# A nanobody at the helix and strand of an anti-sigma factor antagonist

A leucine set among acidic residues marked the centre of the binding site on the target, an anti-sigma factor antagonist. It lay on a helix, and that helix and a neighbouring strand formed the surface against which a series of nanobody variants was ranked. All structures described here, and every gain or loss of binding, were computed rather than measured.

Target sequence: MTFSLNVENESPSRTTLHLHGRLDAQTFNEFDLAMLDVLPGLPEGGTVVLDLSALAYISSAGLRSIAKIRRTMRARNGHTLLLNPQPQVRKVFDIVKAVPLNEVFANAQELDEYLDHMQRQITGDEPASHS

Starting nanobody: ELQLVESGGGLVQAGGSLTVSCAASGRGYSSYMMGWSRQAPGKERELVAGISRAGRTNYADTVKGRFTISRDNAKNTLYLQMNSLKPEDTAMYYCAAYQLRRGIYSEAYWGQGTQVTVSG

A model of the two together, with the target as the first chain:
């Protein structure tokens, strides 16, 4: 529905997470809660793979969740891979890479309104509620 | 299936403290990740605190430093200690359980909620 997660332990050192639906202000805490169990199960130098092929939407809250995973894995000499983002989600990642968000947007709400608009334009859909 | 019953809600003055509890019945309590969510009138439900199977915790920024989640696996009970309460904390508080089984994230189980009202 709004978010679901399938965890696949491909090997002792590699776990793939299959994200479905929306990673936003209403769902990021459930994702973060699951990560509290998943990431410590990986060894030093391990790899977490985020399969984004079924992820339809991401907000600033979701971006922070992914950033936290990347920091956690980097601190343990590991790797985080992001695979197969849909076009609207890829656009969000491109924007974040290219733009210093704290210098452009006054707050998280303004940022999320912009990201929602961009994703909506790419999908051609009416904006889904964040809630 | 896990059944969840919240208790401990009530009326409290701003700046006060309150602890809400969630009693779980059913099998496998320790295999669930647990959380507290709240919903105020006219607002979206938000997860305010979560605790993993291993006891690691996470908090929403709005409650960090004031709320403490804990679990007692021997008693199948989840707690939320709320300090320095503000009128903005007024909401129905729900206990939730999340299970990761064979790599599949199962849907949450929810309690009926307990009302917390902060006046002043």
């Amino acid at each position: 529905m709004t978010f679901s997660l399938n965890v696949e332990n491909e090997s002792p050192s590699r776990t793939t997470l299959h994200l479905h639906g929306r990673l936003d202000a209403q769902t990021f805490n459930e994702f973060d809660l699951a990560m509290l169990d998943v990431l410590p199960g990986l060894p030093e130098g391990g790899t977490v793979v985020l399969d984004l092929s079924a992820l339809a939407y991401i907000s600033s809250a979701g971006l922070r969740s992914i950033a936290k995973i990347r920091r956690t894995m980097r601190a343990r000499n590991g790797h985080t891979l992001l695979l197969n983002p849909q076009p609207q989600v890829r656009k969000v990642f491109d924007i974040v890479k290219a733009v210093p968000l704290n210098e452009v947007f006054a707050n998280a709400q303004e940022l999320d309104e912009y990201l929602d608009h961009m994703q909506r334009q790419i999908t051609g859909d009416e904006p889904a509620s964040h809630s | 299936e896990l059944q969840l019953v919240e208790s401990g809600g009530g009326l409290v003055q701003a700046g006060g403290s309150l602890t809400v509890s969630c009693a779980a019945s059913g099998r496998g309590y320790s295999s669930y990740m647990m959380g507290w969510s709240r919903q105020a009138p006219g607002k979206e439900r938000e997860l305010v605190a979560g605790i993993s199977r291993a006891g690691r915790t996470n908090y929403a920024d709005t409650v960090k430093g004031r709320f403490t989640i804990s679990r007692d696996n021997a008693k199948n009970t989840l707690y939320l200690q709320m300090n320095s309460l503000k009128p903005e904390d007024t909401a129905m508080y729900y206990c939730a359980a999340y299970q990761l089984r064979r790599g599949i994230y199962s849907e949450a189980y929810w309690g009926q909620g307990t009302q917390v009202t902060v006046s002043g």

Residues were numbered sequentially along each chain, without an antibody numbering scheme. In the starting model, the central leucine, target Leu33, lay against binder Met33 in CDR1 and Tyr98 in CDR3. From CDR2, Arg53 formed a salt bridge with target Asp37 and Arg56 rested on target Leu36 and Pro40, while framework Leu47 met target Asn29. CDR3 also ran alongside the strand, where Gly103 and Tyr105 made main-chain hydrogen bonds with target Val7 and Leu5, respectively. Each variant was built on, and compared with, the best design so far, termed the parent.

## The face of the helix

The binder bearing Met33Ile and Tyr105Trp was predicted to hold the target better than its parent. In CDR1, Ile33 kept the methionine's contacts with target Leu33 and Asp37 but gave up Ala34. In CDR3, Trp105 preserved the tyrosine's packing and main-chain bond at target Leu5, and also reached Glu30, Leu33 and Ala34 on the helix, hydrogen bonding to Glu30. Elsewhere, binder Asp61 gained a salt bridge with target Arg64. The broad indole may have helped by spanning strand and helix, although the comparison did not separate the substitutions. Both were carried forward.

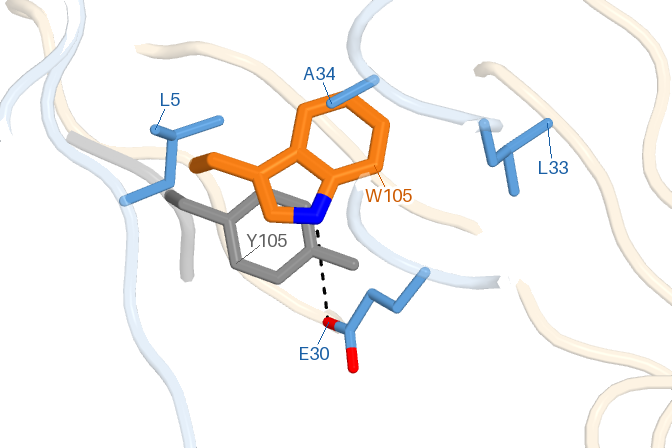
Tyr105Trp, with the old side chain in gray, the new one in orange, and target Leu5, Glu30, Leu33 and Ala34 in blue. Only one of the repeated predictions is pictured each time, with dashes for its possible hydrogen bonds; only those that persist from model to model count as bonds in the text.

With Asn58Leu, computed affinity improved greatly. The asparagine in CDR2 had rested only on target Leu36, whereas the leucine also lay against Asn29 and Asp32, following successive turns of the helix. Leucine is close to asparagine in size but has no amide to strip of water, so it probably made a better partner for Leu36 and the carbon portions of its polar neighbours. Leu58 was retained.

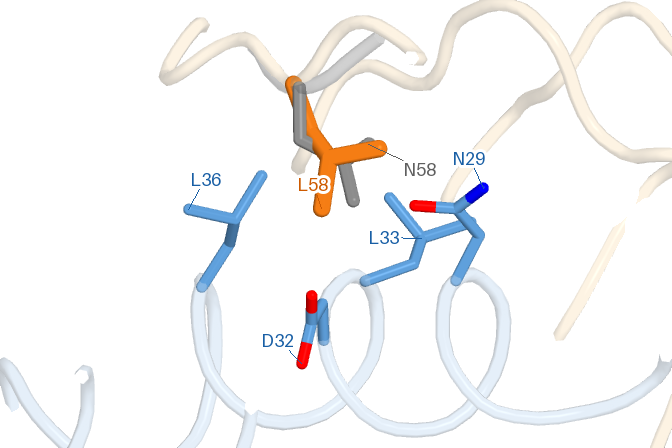
Asn58Leu beside target Asn29, Asp32, Leu33 and Leu36.

Of the parent and the variant carrying Arg56Trp and Thr57Tyr, the better predicted binder was the parent, by a wide margin. In CDR2, Trp56 stayed on target Leu36 but lacked the arginine's contact with Pro40, and residue 57 merely grazed Leu36 in either form. In CDR3, Tyr98 lost its packing against target Glu30, and Trp105 its hydrogen bond to the same residue. Adjacent bulky rings may have shifted how the whole binder sat on the helix. Neither was kept.

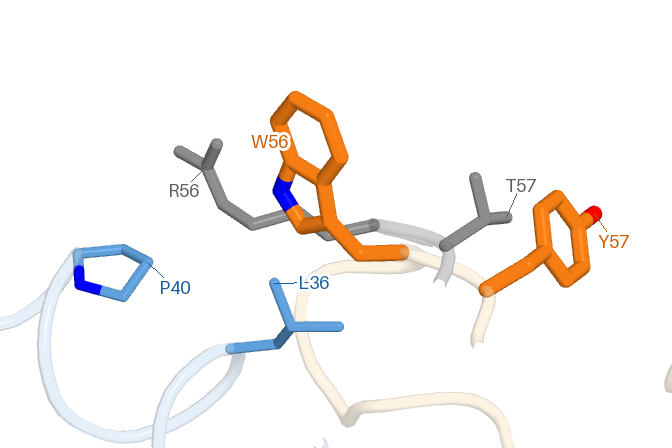
Arg56Trp and Thr57Tyr near target Leu36 and Pro40.

Tyr98Phe with Glu107Asp left the nanobody a much weaker binder in the calculations. Without the hydroxyl, CDR3 residue 98 remained on target Leu33 but no longer met Glu30, and binder Trp105 came away from Leu33. Residue 107, further along the loop, had no stable contact with the target before or after. The pattern suggested that a polar tip at position 98 suited the nearby carboxylate, though an indirect effect of the shorter Asp107 could not be excluded. The parent was unchanged.

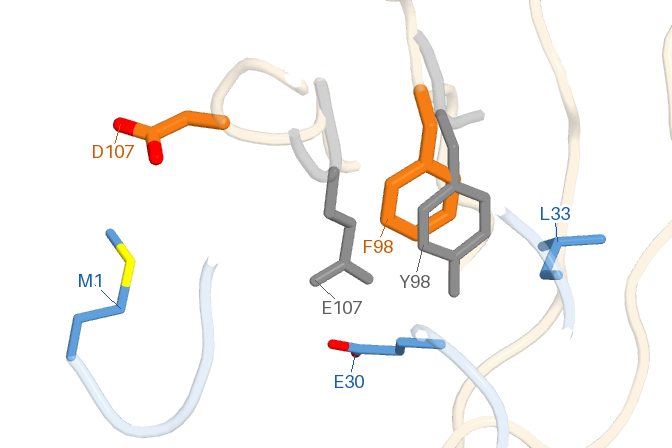
Tyr98Phe and Glu107Asp with target Met1, Glu30 and Leu33.

## The strand edge and the CDR2 flank

Modelled engagement of the target waned sharply with Arg53Lys and Ile104Phe. In CDR2, Lys53 preserved the salt bridge to target Asp37 and added packing against it. In CDR3, Phe104 settled on target Asn6, where isoleucine had only brushed Leu5 and Asn6, and the backbone of binder Gly103 gained a hydrogen bond to Asn6. Against these gains, binder Trp105 lost its hydrogen bond to target Glu30. The contacts did not readily explain so large a decline, and both substitutions were discarded.

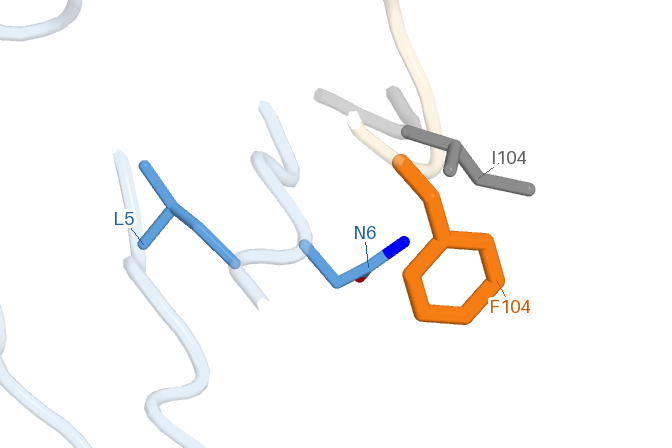
Ile104Phe alongside target Leu5 and Asn6.

The binder bearing Arg56Val, Gly103Trp and Ile104Thr was expected to adhere less well than the parent. The short Val56 reached target Leu36 but not Pro40. Trp103 lay against target Asn9, and the main-chain bond to target Val7 passed from binder residue 103 to Thr104, at a position previously on the fringe of the interface. Binder Trp105 also lost its packing and hydrogen bond with target Glu30. Replacing the glycine may have pushed the loop out of register, but the accompanying substitutions made the cause uncertain. None was adopted.

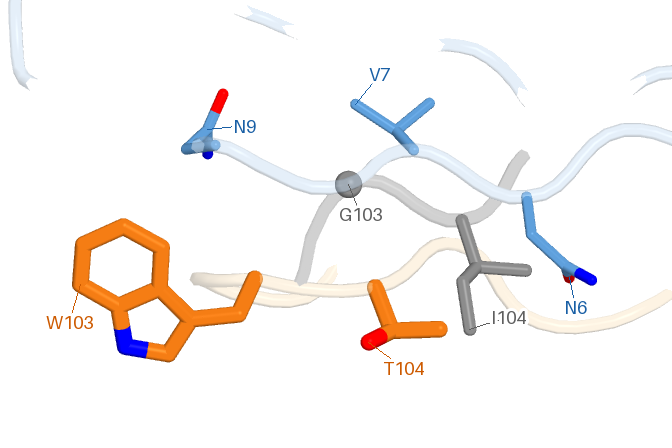
Gly103Trp and Ile104Thr with target Asn6, Val7 and Asn9, the parent binder superimposed on the new pose.

Between the parent and a variant combining Gly50Phe, Leu58Tyr and Gly103Tyr, the prediction strongly favored the parent. The variant could not be placed reliably on the target, so its contacts were unknown. In the parent, CDR2 Gly50 lay just within reach of target Leu33, Leu58 covered the helix, and Gly103 bonded to target Val7. Aromatic rings at these positions plausibly crowded the interface, and the combination was set aside.

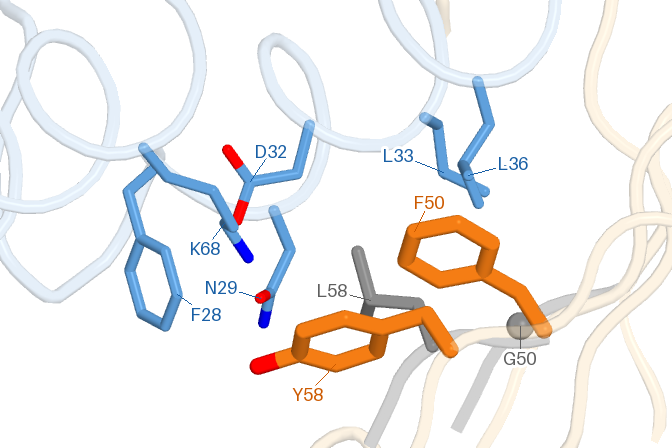
Leu58Tyr and Gly50Phe with target Phe28, Asn29, Asp32, Leu33, Leu36 and Lys68.

## Side chains across strand and helix

Leu100Ile made the nanobody a stronger predicted binder. This CDR3 residue lay against target Val7 both before and after, so the contacts offered no explanation. Isoleucine branches closer to the backbone, and it may have fitted the valine more closely or steadied the loop. Ile100 became part of the parent.

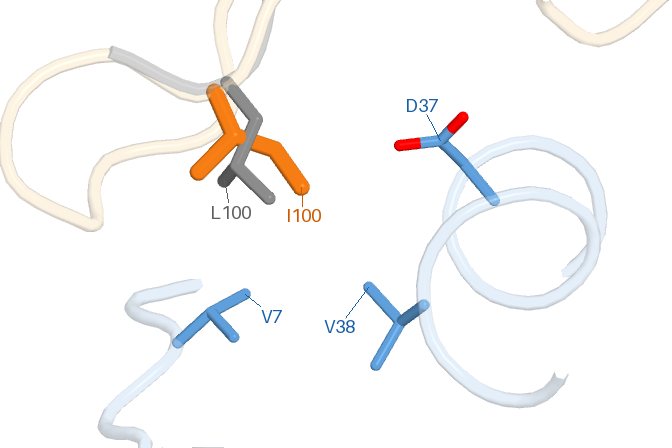
Leu100Ile with target Val7, Asp37 and Val38.

Computed engagement weakened with Trp105Tyr, which restored the starting residue. Tyrosine kept the main-chain bond to target Leu5 and the packing against Leu5, Glu30 and Ala34. However, it fell short of target Leu33, and its hydrogen bond went to the backbone of Glu30. In this background, with Tyr98 also on the helix, the larger indole appeared to fill the space better. Trp105 stayed in the parent.

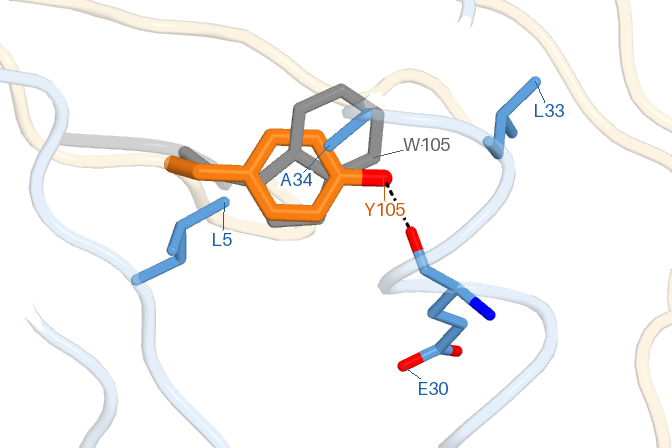
Trp105Tyr against target Leu5, Glu30, Leu33 and Ala34.

The binder bearing Leu58Val was predicted to grip the target less well than the parent. By this stage Leu58 touched target Asn29, Asp32, Leu33 and Leu36, whereas valine reached only the leucines. Together with the asparagine comparison, this implied that the position benefited from length as well as nonpolar character. Leucine was kept.

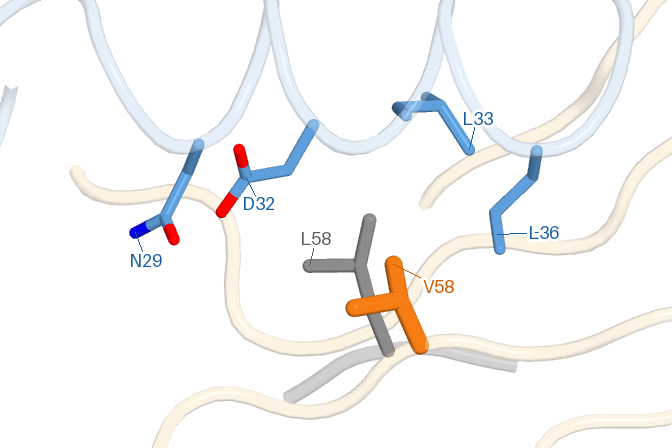
Leu58Val beside target Asn29, Asp32, Leu33 and Leu36.

With Gly103Leu, computed affinity worsened greatly. The glycine's main-chain bond to target Val7 disappeared, and the leucine made only glancing contact with Leu5 and Asn6. Binder Trp105 also lost its hydrogen bond to target Glu30 and its packing on Leu33. This variant isolated position 103, and it agreed with the earlier combinations that placed tryptophan or tyrosine there. Glycine's small size or backbone freedom probably allowed CDR3 to pair with the strand, and the parent retained it.

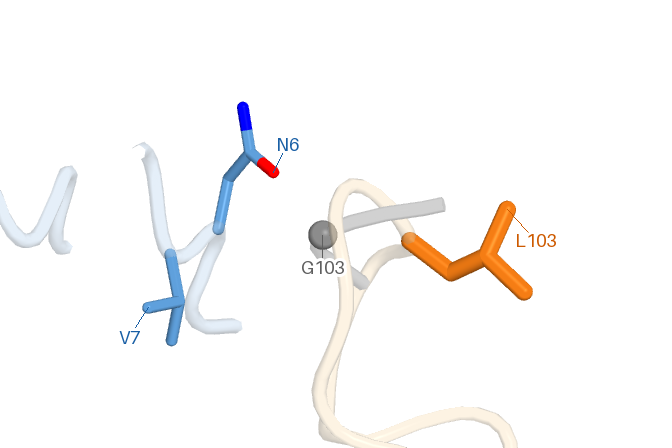
Gly103Leu next to target Asn6 and Val7.

## Around target Glu30 and Leu33

Of the parent and the variant with Tyr98Arg, Trp105Tyr and Glu107Val, the better predicted binder was the variant. Arg98 maintained the tyrosine's packing on target Glu30 and Leu33 and added a salt bridge to Glu30. Tyr105 lacked the indole's contact with Leu33 but still engaged target Leu5, Glu30 and Ala34, with the hydrogen bonds preserved. Val107 lightly touched Glu30, where the glutamate it replaced had made no lasting contact. In CDR2, Ser52 and Arg53 gained packing on target Asp37, and Arg53 added a backbone hydrogen bond to it, while framework Glu44 parted from target Gln26.

Adding a positive charge and removing a negative one plausibly suited the acidic helix. Because Trp105Tyr alone had been unfavorable, the gain probably depended on one or both of its companions. All three substitutions were carried forward.

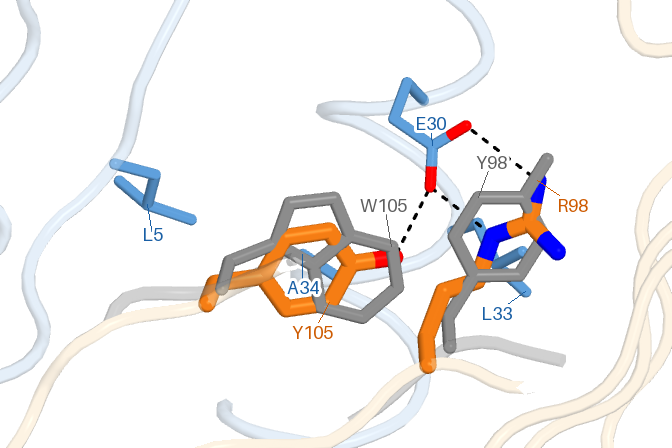
Trp105Tyr and Tyr98Arg with target Leu5, Glu30, Leu33 and Ala34.

Gly50Glu, Tyr59Leu and Tyr105Leu together left the nanobody a far weaker binder by prediction. No dependable arrangement of the complex emerged, so only the parent's contacts could be interpreted. There, CDR2 Gly50 and Tyr59 skimmed target Leu33 and Asn29, respectively, while Tyr105 linked strand and helix. A glutamate at position 50 would have brought negative charge toward a nonpolar patch on an acidic helix, and a leucine side chain at 105 could not hydrogen bond to target Glu30. The variant was dropped.

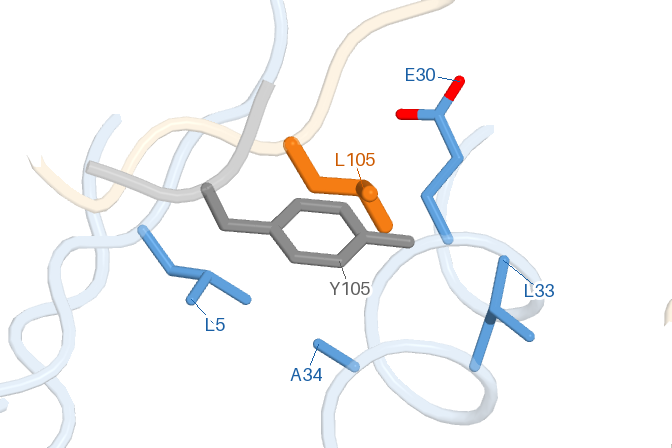
Tyr105Leu with target Leu5, Glu30, Leu33 and Ala34.

Predicted engagement fell steeply with Gly50Trp, Ile51Asp and Tyr105Ile. Again the binding mode was too uncertain to describe. Gly50 and Ile51 of the parent had been in marginal contact with target Leu33. Tryptophan may have been too large for that space, aspartate may have disturbed a position that usually faces the nanobody core, and isoleucine lacked the ring and hydroxyl that Tyr105 presented to the helix. These possibilities could not be separated, and the parent stood.

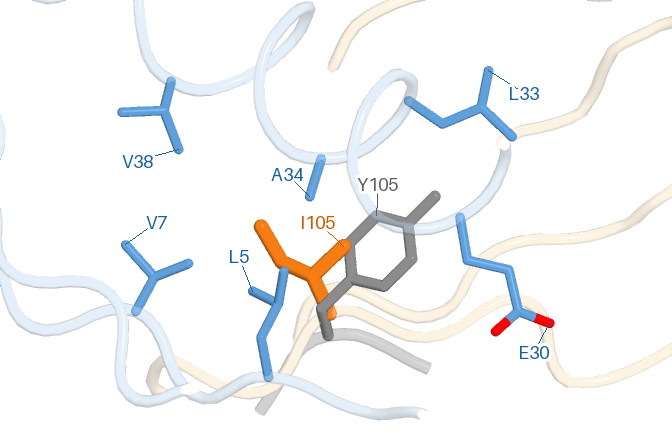
Tyr105Ile with target Leu5, Val7, Glu30, Leu33, Ala34 and Val38.

The binder bearing Thr57Asn and Tyr105Arg was modelled as holding the target far less well than the parent. CDR2 residue 57 remained at the edge of target Leu36. Arg105, however, abandoned the tyrosine's contacts for target Asn6 and His20, and the main-chain bond to target Leu5 passed to binder Ser106. Binder Ile100 and Arg102 picked up target Ala34 and Asn9, respectively, but binder Ser52 came away from Leu36 and Asp37, and Arg98 no longer packed against Glu30. CDR3 appeared to have slipped along the strand at the expense of its fit on the helix. Neither substitution was kept.

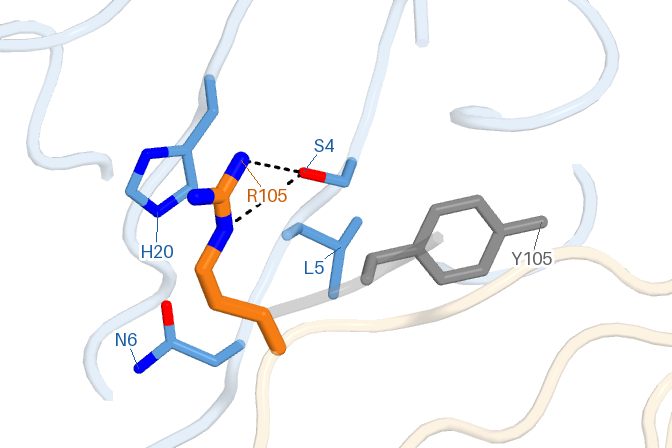
Tyr105Arg with target Ser4, Leu5, Asn6 and His20, the parent binder superimposed on the new pose.

## The interface as a whole

The best design differed from the start by Met33Ile, Asn58Leu, Tyr98Arg, Leu100Ile and Glu107Val. It was predicted to bind far better than the starting nanobody, and its interface was modelled with confidence.

Final sequence: ELQLVESGGGLVQAGGSLTVSCAASGRGYSSYIMGWSRQAPGKERELVAGISRAGRTLYADTVKGRFTISRDNAKNTLYLQMNSLKPEDTAMYYCAARQIRRGIYSVAYWGQGTQVTVSG

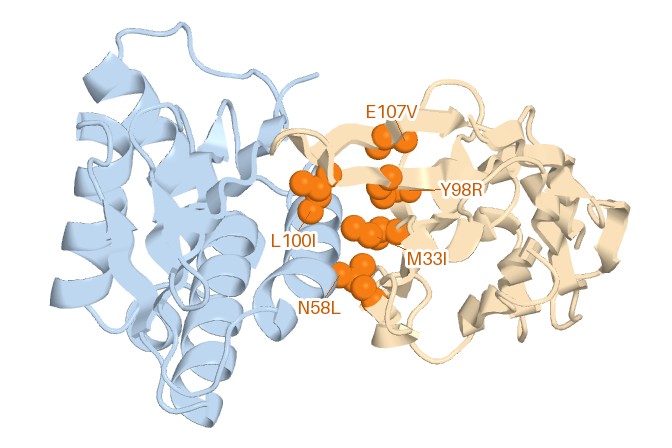
The final complex, with the target in pale blue, the binder in pale orange, and side chains that differ from the start as orange spheres.

The predictions favored a binder that covered the helix's leucines with nonpolar side chains and met its acids with positive charge. Binder Ile33, Leu47 and Leu58 surrounded target Leu33, with leucine preferred at 58 over both asparagine and valine. Arg53 paired with target Asp37, Ser52 and Arg56 lay on target Leu36, and Arg98 paired with target Glu30 in the company of an uncharged residue at 107. Along the strand, the models favored isoleucine over leucine at 100, glycine at 103, and an aromatic hydrogen-bond donor at 105. Tryptophan was the better choice there alongside Tyr98, while tyrosine served alongside Arg98 and Val107.

The predictions argued most directly against bulk at binder position 103 and a shortened side chain at 58. With less certainty, because the substitutions came in combination, they also disfavored large or acidic residues at 50, non-aromatic residues at 105, and replacement of Arg53 or Arg56. Throughout, the designs predicted to bind best kept CDR3 in register with target Leu5 and Val7 while maintaining a polar contact with target Glu30.